Editing a minibinder against a Salmonella enterica amidohydrolase

A phenylalanine on the first strand of the target, an amidohydrolase from Salmonella enterica, offered its aromatic ring to a 91-residue minibinder. All structures and binding effects described here were inferred by computation, and none was observed experimentally.

Target sequence: MPRNFTVSACQYIVTEINTFEDFITKVRILLNKSQGADVVIFPELFTIELFTLLKKWQERPISHLTLIDQFTDAYKQLFQQEAKERGQFIIAGSHLEQTGADRYENVAHIWGPDGEHYAHSKTHIFPAETGLVYSGRR

Starting binder: MSENVLYEERMVNGRPEPVLSIANIPFLLEADDSVTVLVVNEEEDEPARATIPIDGSARIVNPFDGRELEFRVERRDGELRIRLVRDRPLR

Folding the sequences together gives this model.
Amino acid sequence: MPRNFTVSACQYIVTEINTFEDFITKVRILLNKSQGADVVIFPELFTIELFTLLKKWQERPISHLTLIDQFTDAYKQLFQQEAKERGQFIIAGSHLEQTGADRYENVAHIWGPDGEHYAHSKTHIFPAETGLVYSGRR
Amino acid sequence: MSENVLYEERMVNGRPEPVLSIANIPFLLEADDSVTVLVVNEEEDEPARATIPIDGSARIVNPFDGRELEFRVERRDGELRIRLVRDRPLR
């Protein structure tokens, strides 16, 4: 059966936000506008927006970007639920998260409508401390 | 996300051009005739839309900034690639 494949590209604009619920709201607005797409795509590293939730984030060194790992479970739960609820594959950009003791990686995630999850570490080395970000060859 | 590059600039005919690529996602290899691309943001109610034949291209006016966009869709070596090969202001 021939089919037209629809992809939605989200122009997610990173801004200062006040709560994680603000992040959820921004994601859902874009997903609502992507209704009917087979695949929805969010930008690489768009979750750096979550850094603005940290107390005195403007005063923090760049090495503190790895602290957005505290939001990893909530980020994963959000996109897993949205892909399932909407019946879509979602390429949820990528997120800087802990993958081992003192190891943080830029991990791309894809969630599908039937509970599928694909993840891979990107080769781009984040500018946090060298020993904290691992180049993804695994 | 180097395997699923969504946006980058590449030199095309001596000019930097944005490229949106979707690669290494096996289920996209099964697209039959065409790909529809939506471009969405938080401010505009309606997505910008283009329908691109496999191995073809199409142009739309980006409603978010008035720029002319050109998308190209290619199928090669086990991947479906959607490229934004032109992004320029309308005259």

That ring, target Phe5, lay against binder Phe27, Leu28 and Ala31. The binder's third strand paired with the target's first, with Ser34, Thr36, Leu38 and Val40 making backbone hydrogen bonds along target residues 5 to 11. The following binder loop met a target helix at Lys33. Each variant was made from the best design so far, called the reference, and compared with it. All edits were to the binder.

Variant 1. p.Leu38His + p.Val40Trp + p.Glu44Tyr probably made no difference to binding. On the pairing strand, His38 stayed against target Thr6 but left Ser8, while Trp40 gave up Cys10 and hydrogen-bonded to Ser8. The strand's backbone bonds survived a shift in pose, as did the bond from loop position 44 to target Lys33. Side-chain changes may have been tolerated because these bonds used the main chain. The starting design remained the reference.

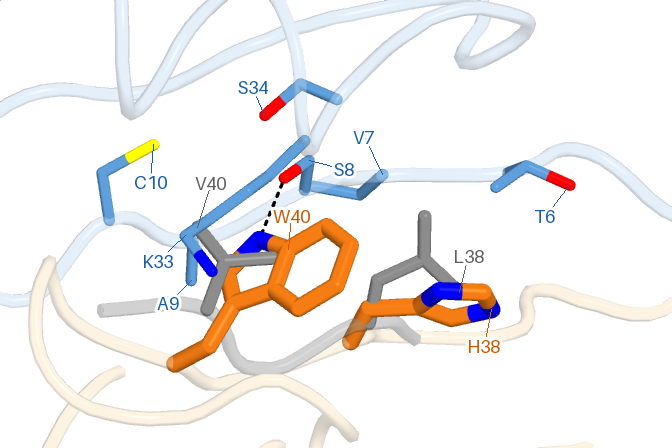
Binder edits p.Val40Trp and p.Leu38His beside target Thr6, Ser8, Cys10 and Lys33, with old side chains gray, new ones orange and target residues blue. Here and below, any dashes link polar atoms that lie close in one sampled model; a bond that most other predictions lack is treated as absent in the text.

Variant 2. Judged against the reference, p.Thr36Leu + p.Glu42Tyr + p.Asp45Trp conferred greatly diminished predicted binding. Binder Thr36 had hydrogen-bonded to target Asn4, loop residue Glu42 had formed a salt bridge with target Lys26, and Asp45 had only grazed Lys33. The variant could not be placed reliably, so its contacts were unknown. Trading polar side chains for bulky hydrophobic ones may have been costly, but no single edit could be blamed. None was kept.

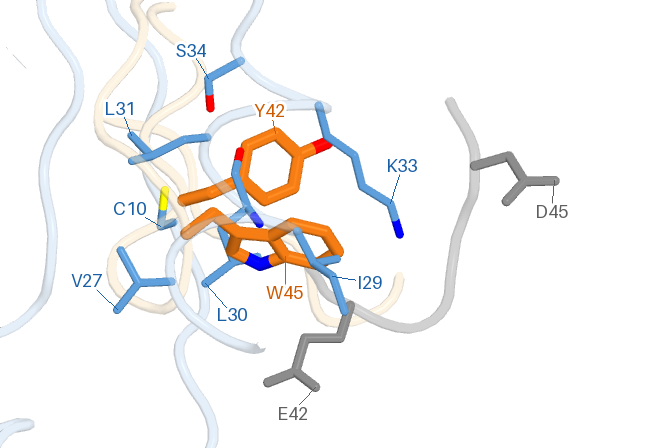
p.Glu42Tyr and p.Asp45Trp near target Ile29, Leu30 and Lys33, with the variant overlaid on the earlier pose.

Variant 3. For p.Asn41Gln + p.Pro47Lys + p.Thr51Val, the computed affinity showed no real departure from the reference. In the binder loop, Gln41 preserved the backbone bond to target Lys33, and Lys47 lost the proline's faint touch on it. Strand position 51 remained marginal to target Asn4. Although the pose shifted, the edited side chains apparently had little at stake. The reference stood.

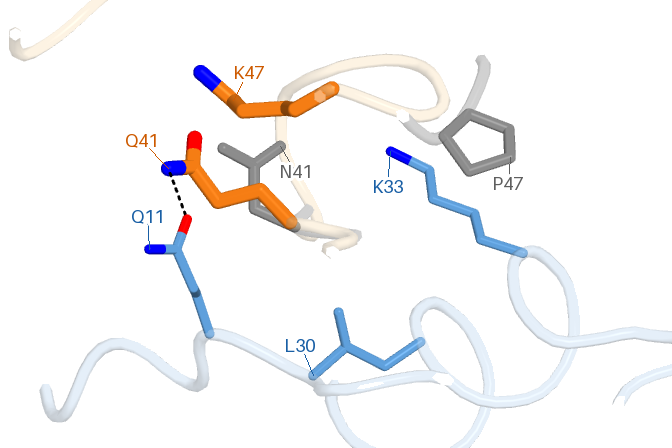
p.Asn41Gln and p.Pro47Lys with target Gln11, Leu30 and Lys33.

Variant 4. With p.Met1Ser + p.Ile60Leu, modelled recognition of the target improved over the reference. Neither the binder's N-terminus nor strand position 60 held a steady target contact before or after. The pose shifted, letting binder Asp33 and Ser34 hydrogen-bond to the backbone of target Arg3. Those bonds had also appeared in variants 1 and 3 without benefit, so the contacts did not explain the gain. This variant became the reference.

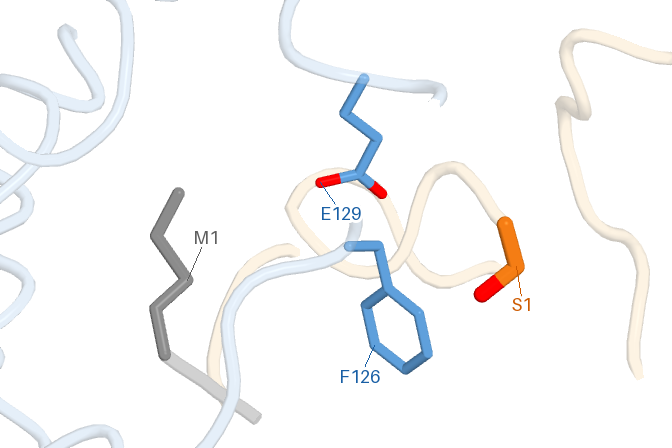
p.Met1Ser with target Phe126 and Glu129, the old binder overlaid on the new pose.

Variant 5. The binder carrying p.Leu6Tyr + p.Ser34Thr had increased predicted affinity relative to the reference. Position 6, on the binder's first strand, made no lasting target contact in either form. Thr34 retained serine's bonds to target Arg3, Asn4 and Phe5 and added a backbone hydrogen bond to Asn4. Threonine keeps the hydroxyl and favors strand geometry, which plausibly suited the end of the pairing, though its effect was not isolated. Both edits were carried forward.

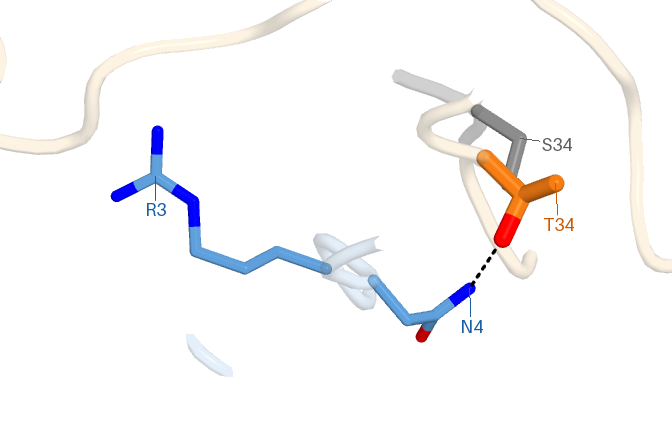
p.Ser34Thr beside target Arg3 and Asn4.

Variant 6. p.Asp33Glu + p.Pro47Leu probably impaired binding severely. Binder Glu33 formed a salt bridge with target Arg3 but lost aspartate's hydrogen bond to that residue's backbone. Leu47 moved from the fringe of target Lys33 onto Gln11. As the pose shifted, binder Val5, Tyr7 and Leu20 lost hydrophobic contacts. The longer acid may have fitted the loop poorly, or removing proline may have loosened the binder. The pair was dropped.

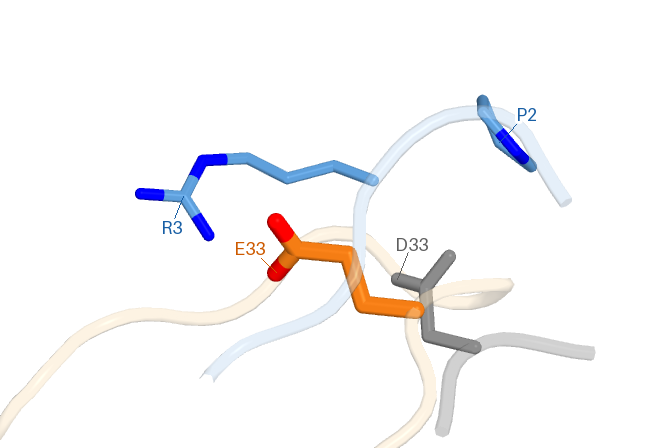
p.Asp33Glu beside target Pro2 and Arg3.

Variant 7. Set against the reference, p.Pro18Ser + p.Leu84Asn conferred essentially no change in expected binding. Binder Pro18 had brushed target Glu129 and Leu84 had rested on Thr130, whereas neither polar replacement held a contact. Elsewhere, binder Glu3 and Val5 gained packing and Asn41 lost a hydrogen bond to target Gln11. The edited strand positions seemed peripheral in this pose, and the reference was retained.

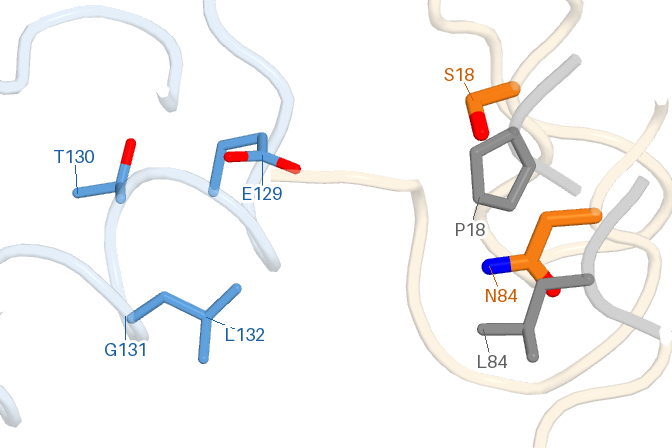
p.Pro18Ser and p.Leu84Asn near target Glu129, Thr130 and Leu132.

Variant 8. For p.Val39Ala + p.Val40Glu, the affinity prediction was a steep decline from the reference. Binder Val39 had lain against target Gln11, while Val40 had paired with Ala9 and Gln11 and touched Cys10 and Lys33. All of this vanished as the binder adopted a different pose. Since tryptophan had been tolerated at position 40, charge in a largely nonpolar spot was a likelier problem than size, although the shortened residue 39 may have contributed. Both edits were discarded.

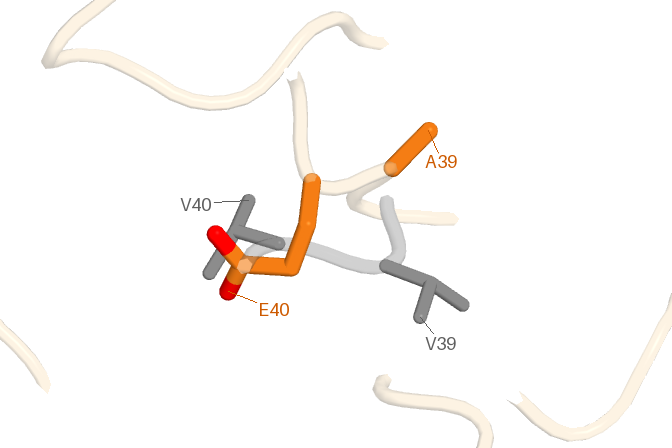
p.Val40Glu and p.Val39Ala, with the old binder overlaid on the new pose and no target residue near enough to draw.

Variant 9. In the p.Phe27Ile + p.Val39Leu + p.Glu44Phe variant, predicted recognition of the target was better than in the reference. Binder Ile27 still covered target Phe5, so that contact did not require a second ring. Leu39 traded packing against target Gln11 for light touches on Ala9, Gln11 and Leu132, and Phe44 kept the backbone bond to Lys33. The binder's first strand lost some packing, leaving the gain unexplained by contacts. The variant became the reference.

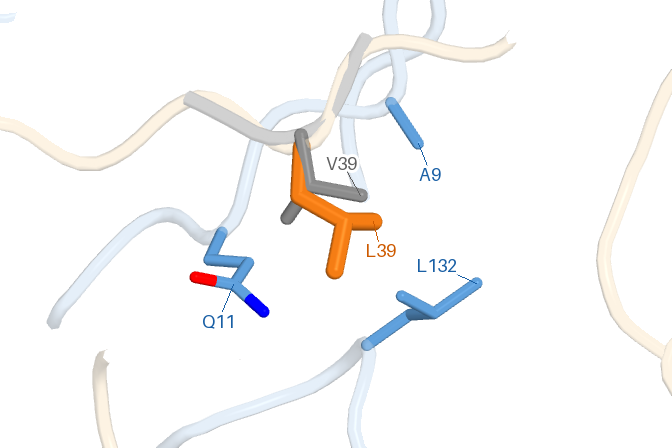
p.Val39Leu among target Ala9, Gln11 and Leu132.

Variant 10. With p.Phe64Asp + p.Leu80Met on the binder, computed affinity decreased relative to the reference. Loop residue Phe64 had nestled against target Ile13 and Tyr134, but Asp64 engaged neither, and the pose shifted. On the last strand, Met80 maintained leucine's contact with target Phe5. Replacing a ring with a small charged group beside hydrophobic partners was the likelier cause. Neither edit was adopted.

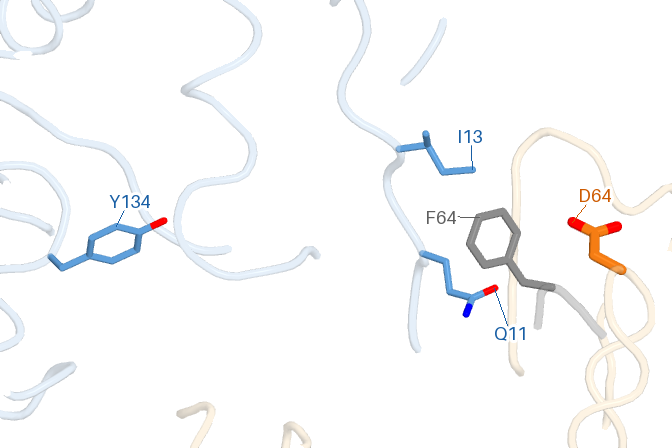
p.Phe64Asp with target Gln11, Ile13 and Tyr134.

Variant 11. p.Leu69Phe + p.Asp87Met probably impaired binding. Strand position 69 made no steady target contact as either residue. Binder Asp87 had hydrogen-bonded to the backbone of target Gly131, which methionine's side chain could not replicate, and Met87 leaned on Leu132 instead. Binder Phe64 also lost target Ile13, as in variant 10. The new nonpolar contact apparently did not repay these losses, and the reference stood.

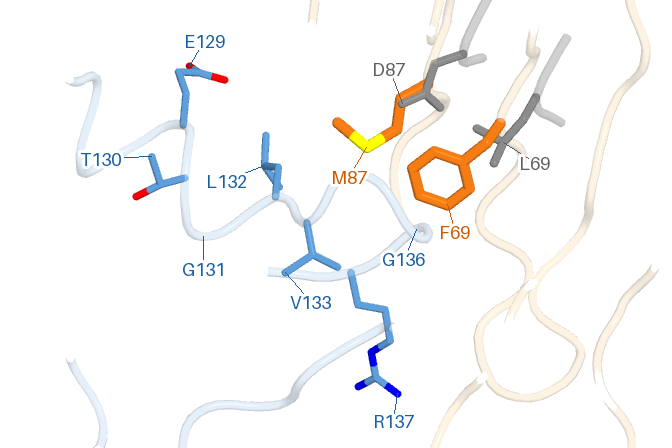
p.Asp87Met and p.Leu69Phe near target Thr130, Gly131 and Leu132.

Variant 12. Compared with the reference, p.Ser1Met + p.Ile22Leu + p.Pro63Leu conferred diminished modelled binding. On the binder's second strand, Ile22 had skimmed target Val7, whereas Leu22 settled against Phe5. Positions 1 and 63 still held no steady contact. The pose shifted and binder Asn24 and Ile25 gained packing, so the contacts offered no clear reason for the decline. The edits were set aside.

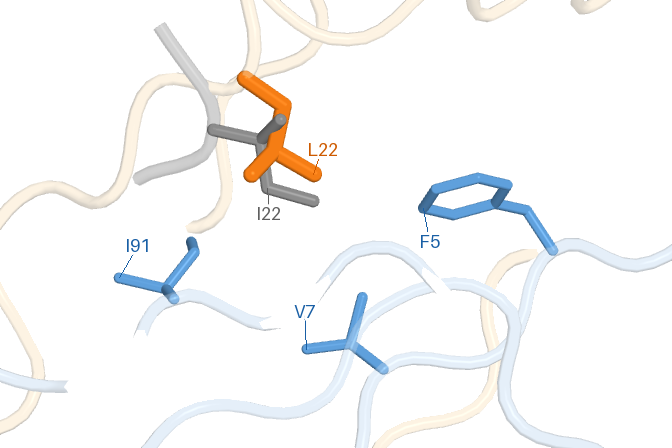
p.Ile22Leu near target Phe5, Val7 and Ile91.

Variant 13. For p.Ser21Arg + p.Leu28Glu + p.Asn62Asp + p.Val73Ala, predicted affinity improved over the reference. Strand positions 21 and 73 had no stable target partner before or after. Loop residue Glu28 lost leucine's backbone bond to target Arg3, and strand residue Asp62 kept a hydrogen bond to Gln11 but not to Tyr134. In the shifted pose, binder Tyr7 lay against target Cys10 and hydrogen-bonded to the backbones of Cys10 and Ile41. That seating may have supplied the gain, though no one edit could be credited. All four were carried forward.

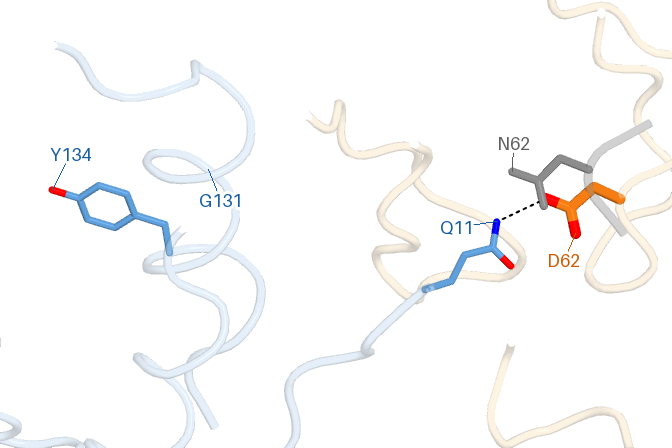
p.Asn62Asp with target Gln11, Gly131 and Tyr134.

Variant 14. With p.Tyr7Ile + p.Ala23Glu + p.Asp33Glu, computed recognition of the target was far poorer than in the reference. Besides its hydrogen bonds, binder Tyr7 had fitted against target Cys10, Ile41, Phe42 and Pro43. Ile7, lacking both ring and hydroxyl, kept none of this as the pose shifted. Glu23 lost alanine's slight contact with target Ile41, and Glu33 again forfeited the bond to the Arg3 backbone. Either the tyrosine or the aspartate loss could have mattered greatly. The variant was rejected.

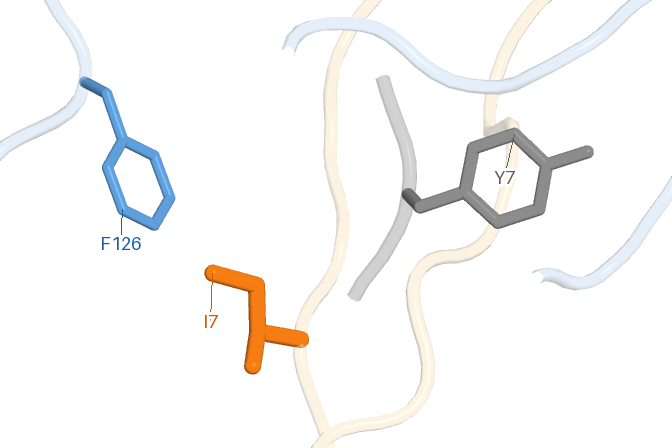
p.Tyr7Ile with target Phe126, the old binder overlaid on the new pose.

Variant 15. The binder with p.Asn4Glu + p.Pro18Val + p.Leu38Met had sharply decreased predicted affinity relative to the reference. Loop position 4 stayed marginal, and Met38 preserved the strand pairing while also reaching target Ser34. Binder Pro18 had by now been lodged against target Gln11, Tyr12 and Pro43, but Val18 met Leu132 instead. The pose moved and binder Tyr7 left target Cys10. Proline, dispensable in variant 7, may have come to matter in the newer pose. The reference was unchanged.

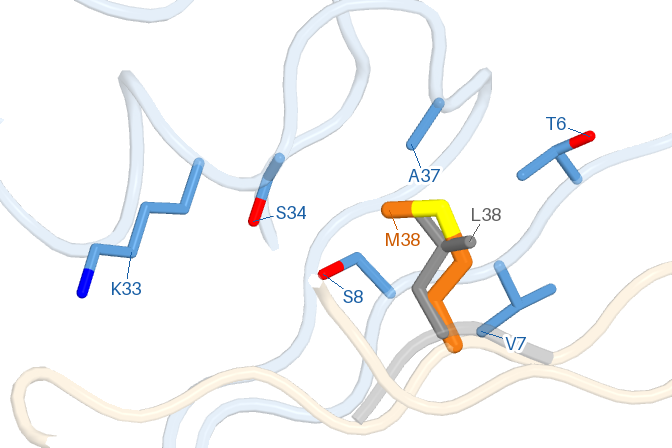
p.Leu38Met beside target Thr6, Ser8 and Ser34.

Variant 16. p.Glu9Asp + p.Thr34Ala + p.Phe44Tyr probably weakened binding greatly. The shorter Asp9, on the binder's first strand, left target Leu132 and only grazed Thr123 and His124. Ala34 kept the backbone pairing but, without a hydroxyl, lost the hydrogen bond to target Asn4. Tyr44 retained the bond to target Lys33 and added one to Gln11. Binder Tyr7 again slipped from target Cys10 in a shifted pose, a possible shared cause with variant 15. These edits were not kept.

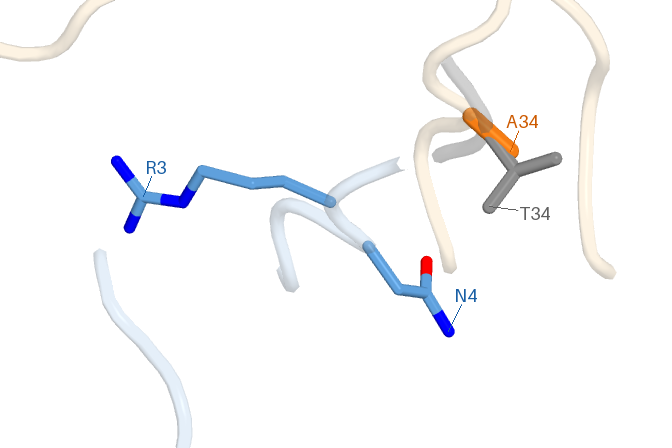
p.Thr34Ala beside target Arg3 and Asn4.

The best design overall was variant 13, which also carried the edits of variants 4, 5 and 9. Its predicted binding was far better than that of the starting design, and its interface was modelled with confidence.

Final binder: SSENVYYEERMVNGRPEPVLRIANIPIELEADDTVTVLLVNEEFDEPARATIPIDGSARLVDPFDGRELEFRAERRDGELRIRLVRDRPLR

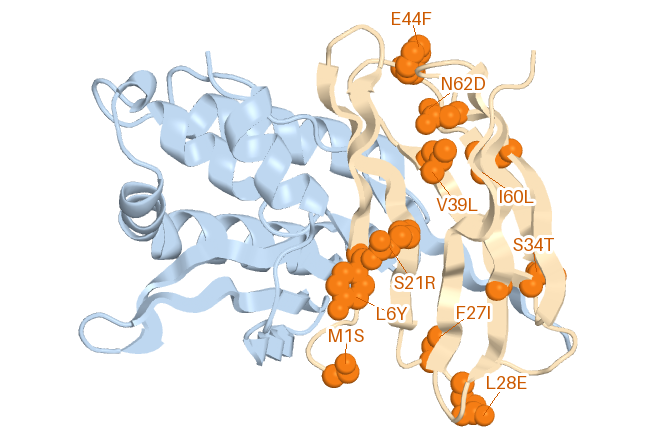
The final complex, with the target pale blue, the binder pale orange and side chains that differ from the start shown as orange spheres.

The predictions favored a binder that paired with the target's first strand from Arg3 to Gln11 through binder positions 34, 36, 38 and 40, with a loop offering backbone bonds to target Lys33. Threonines at 34 and 36 supplied hydroxyls for target Asn4, a short aspartate at 33 reached the Arg3 backbone, and position 40 suited an uncharged, hydrophobic residue. Aliphatic side chains at binder positions 25, 27, 29, 80 and 82 covered target Phe5 and Val7. In the final pose, the models also favored binder Tyr7 against target Cys10 and Ile41, Pro18 against Tyr12 and Pro43, and Phe64 against Ile13.

The predictions disfavored variants that put an acid at binder position 40 or 64, lengthened Asp33, removed the hydroxyl at 34 or 36, replaced Asp87, or unseated Tyr7. Each of these changes came with other edits, so the individual preferences remained inferences.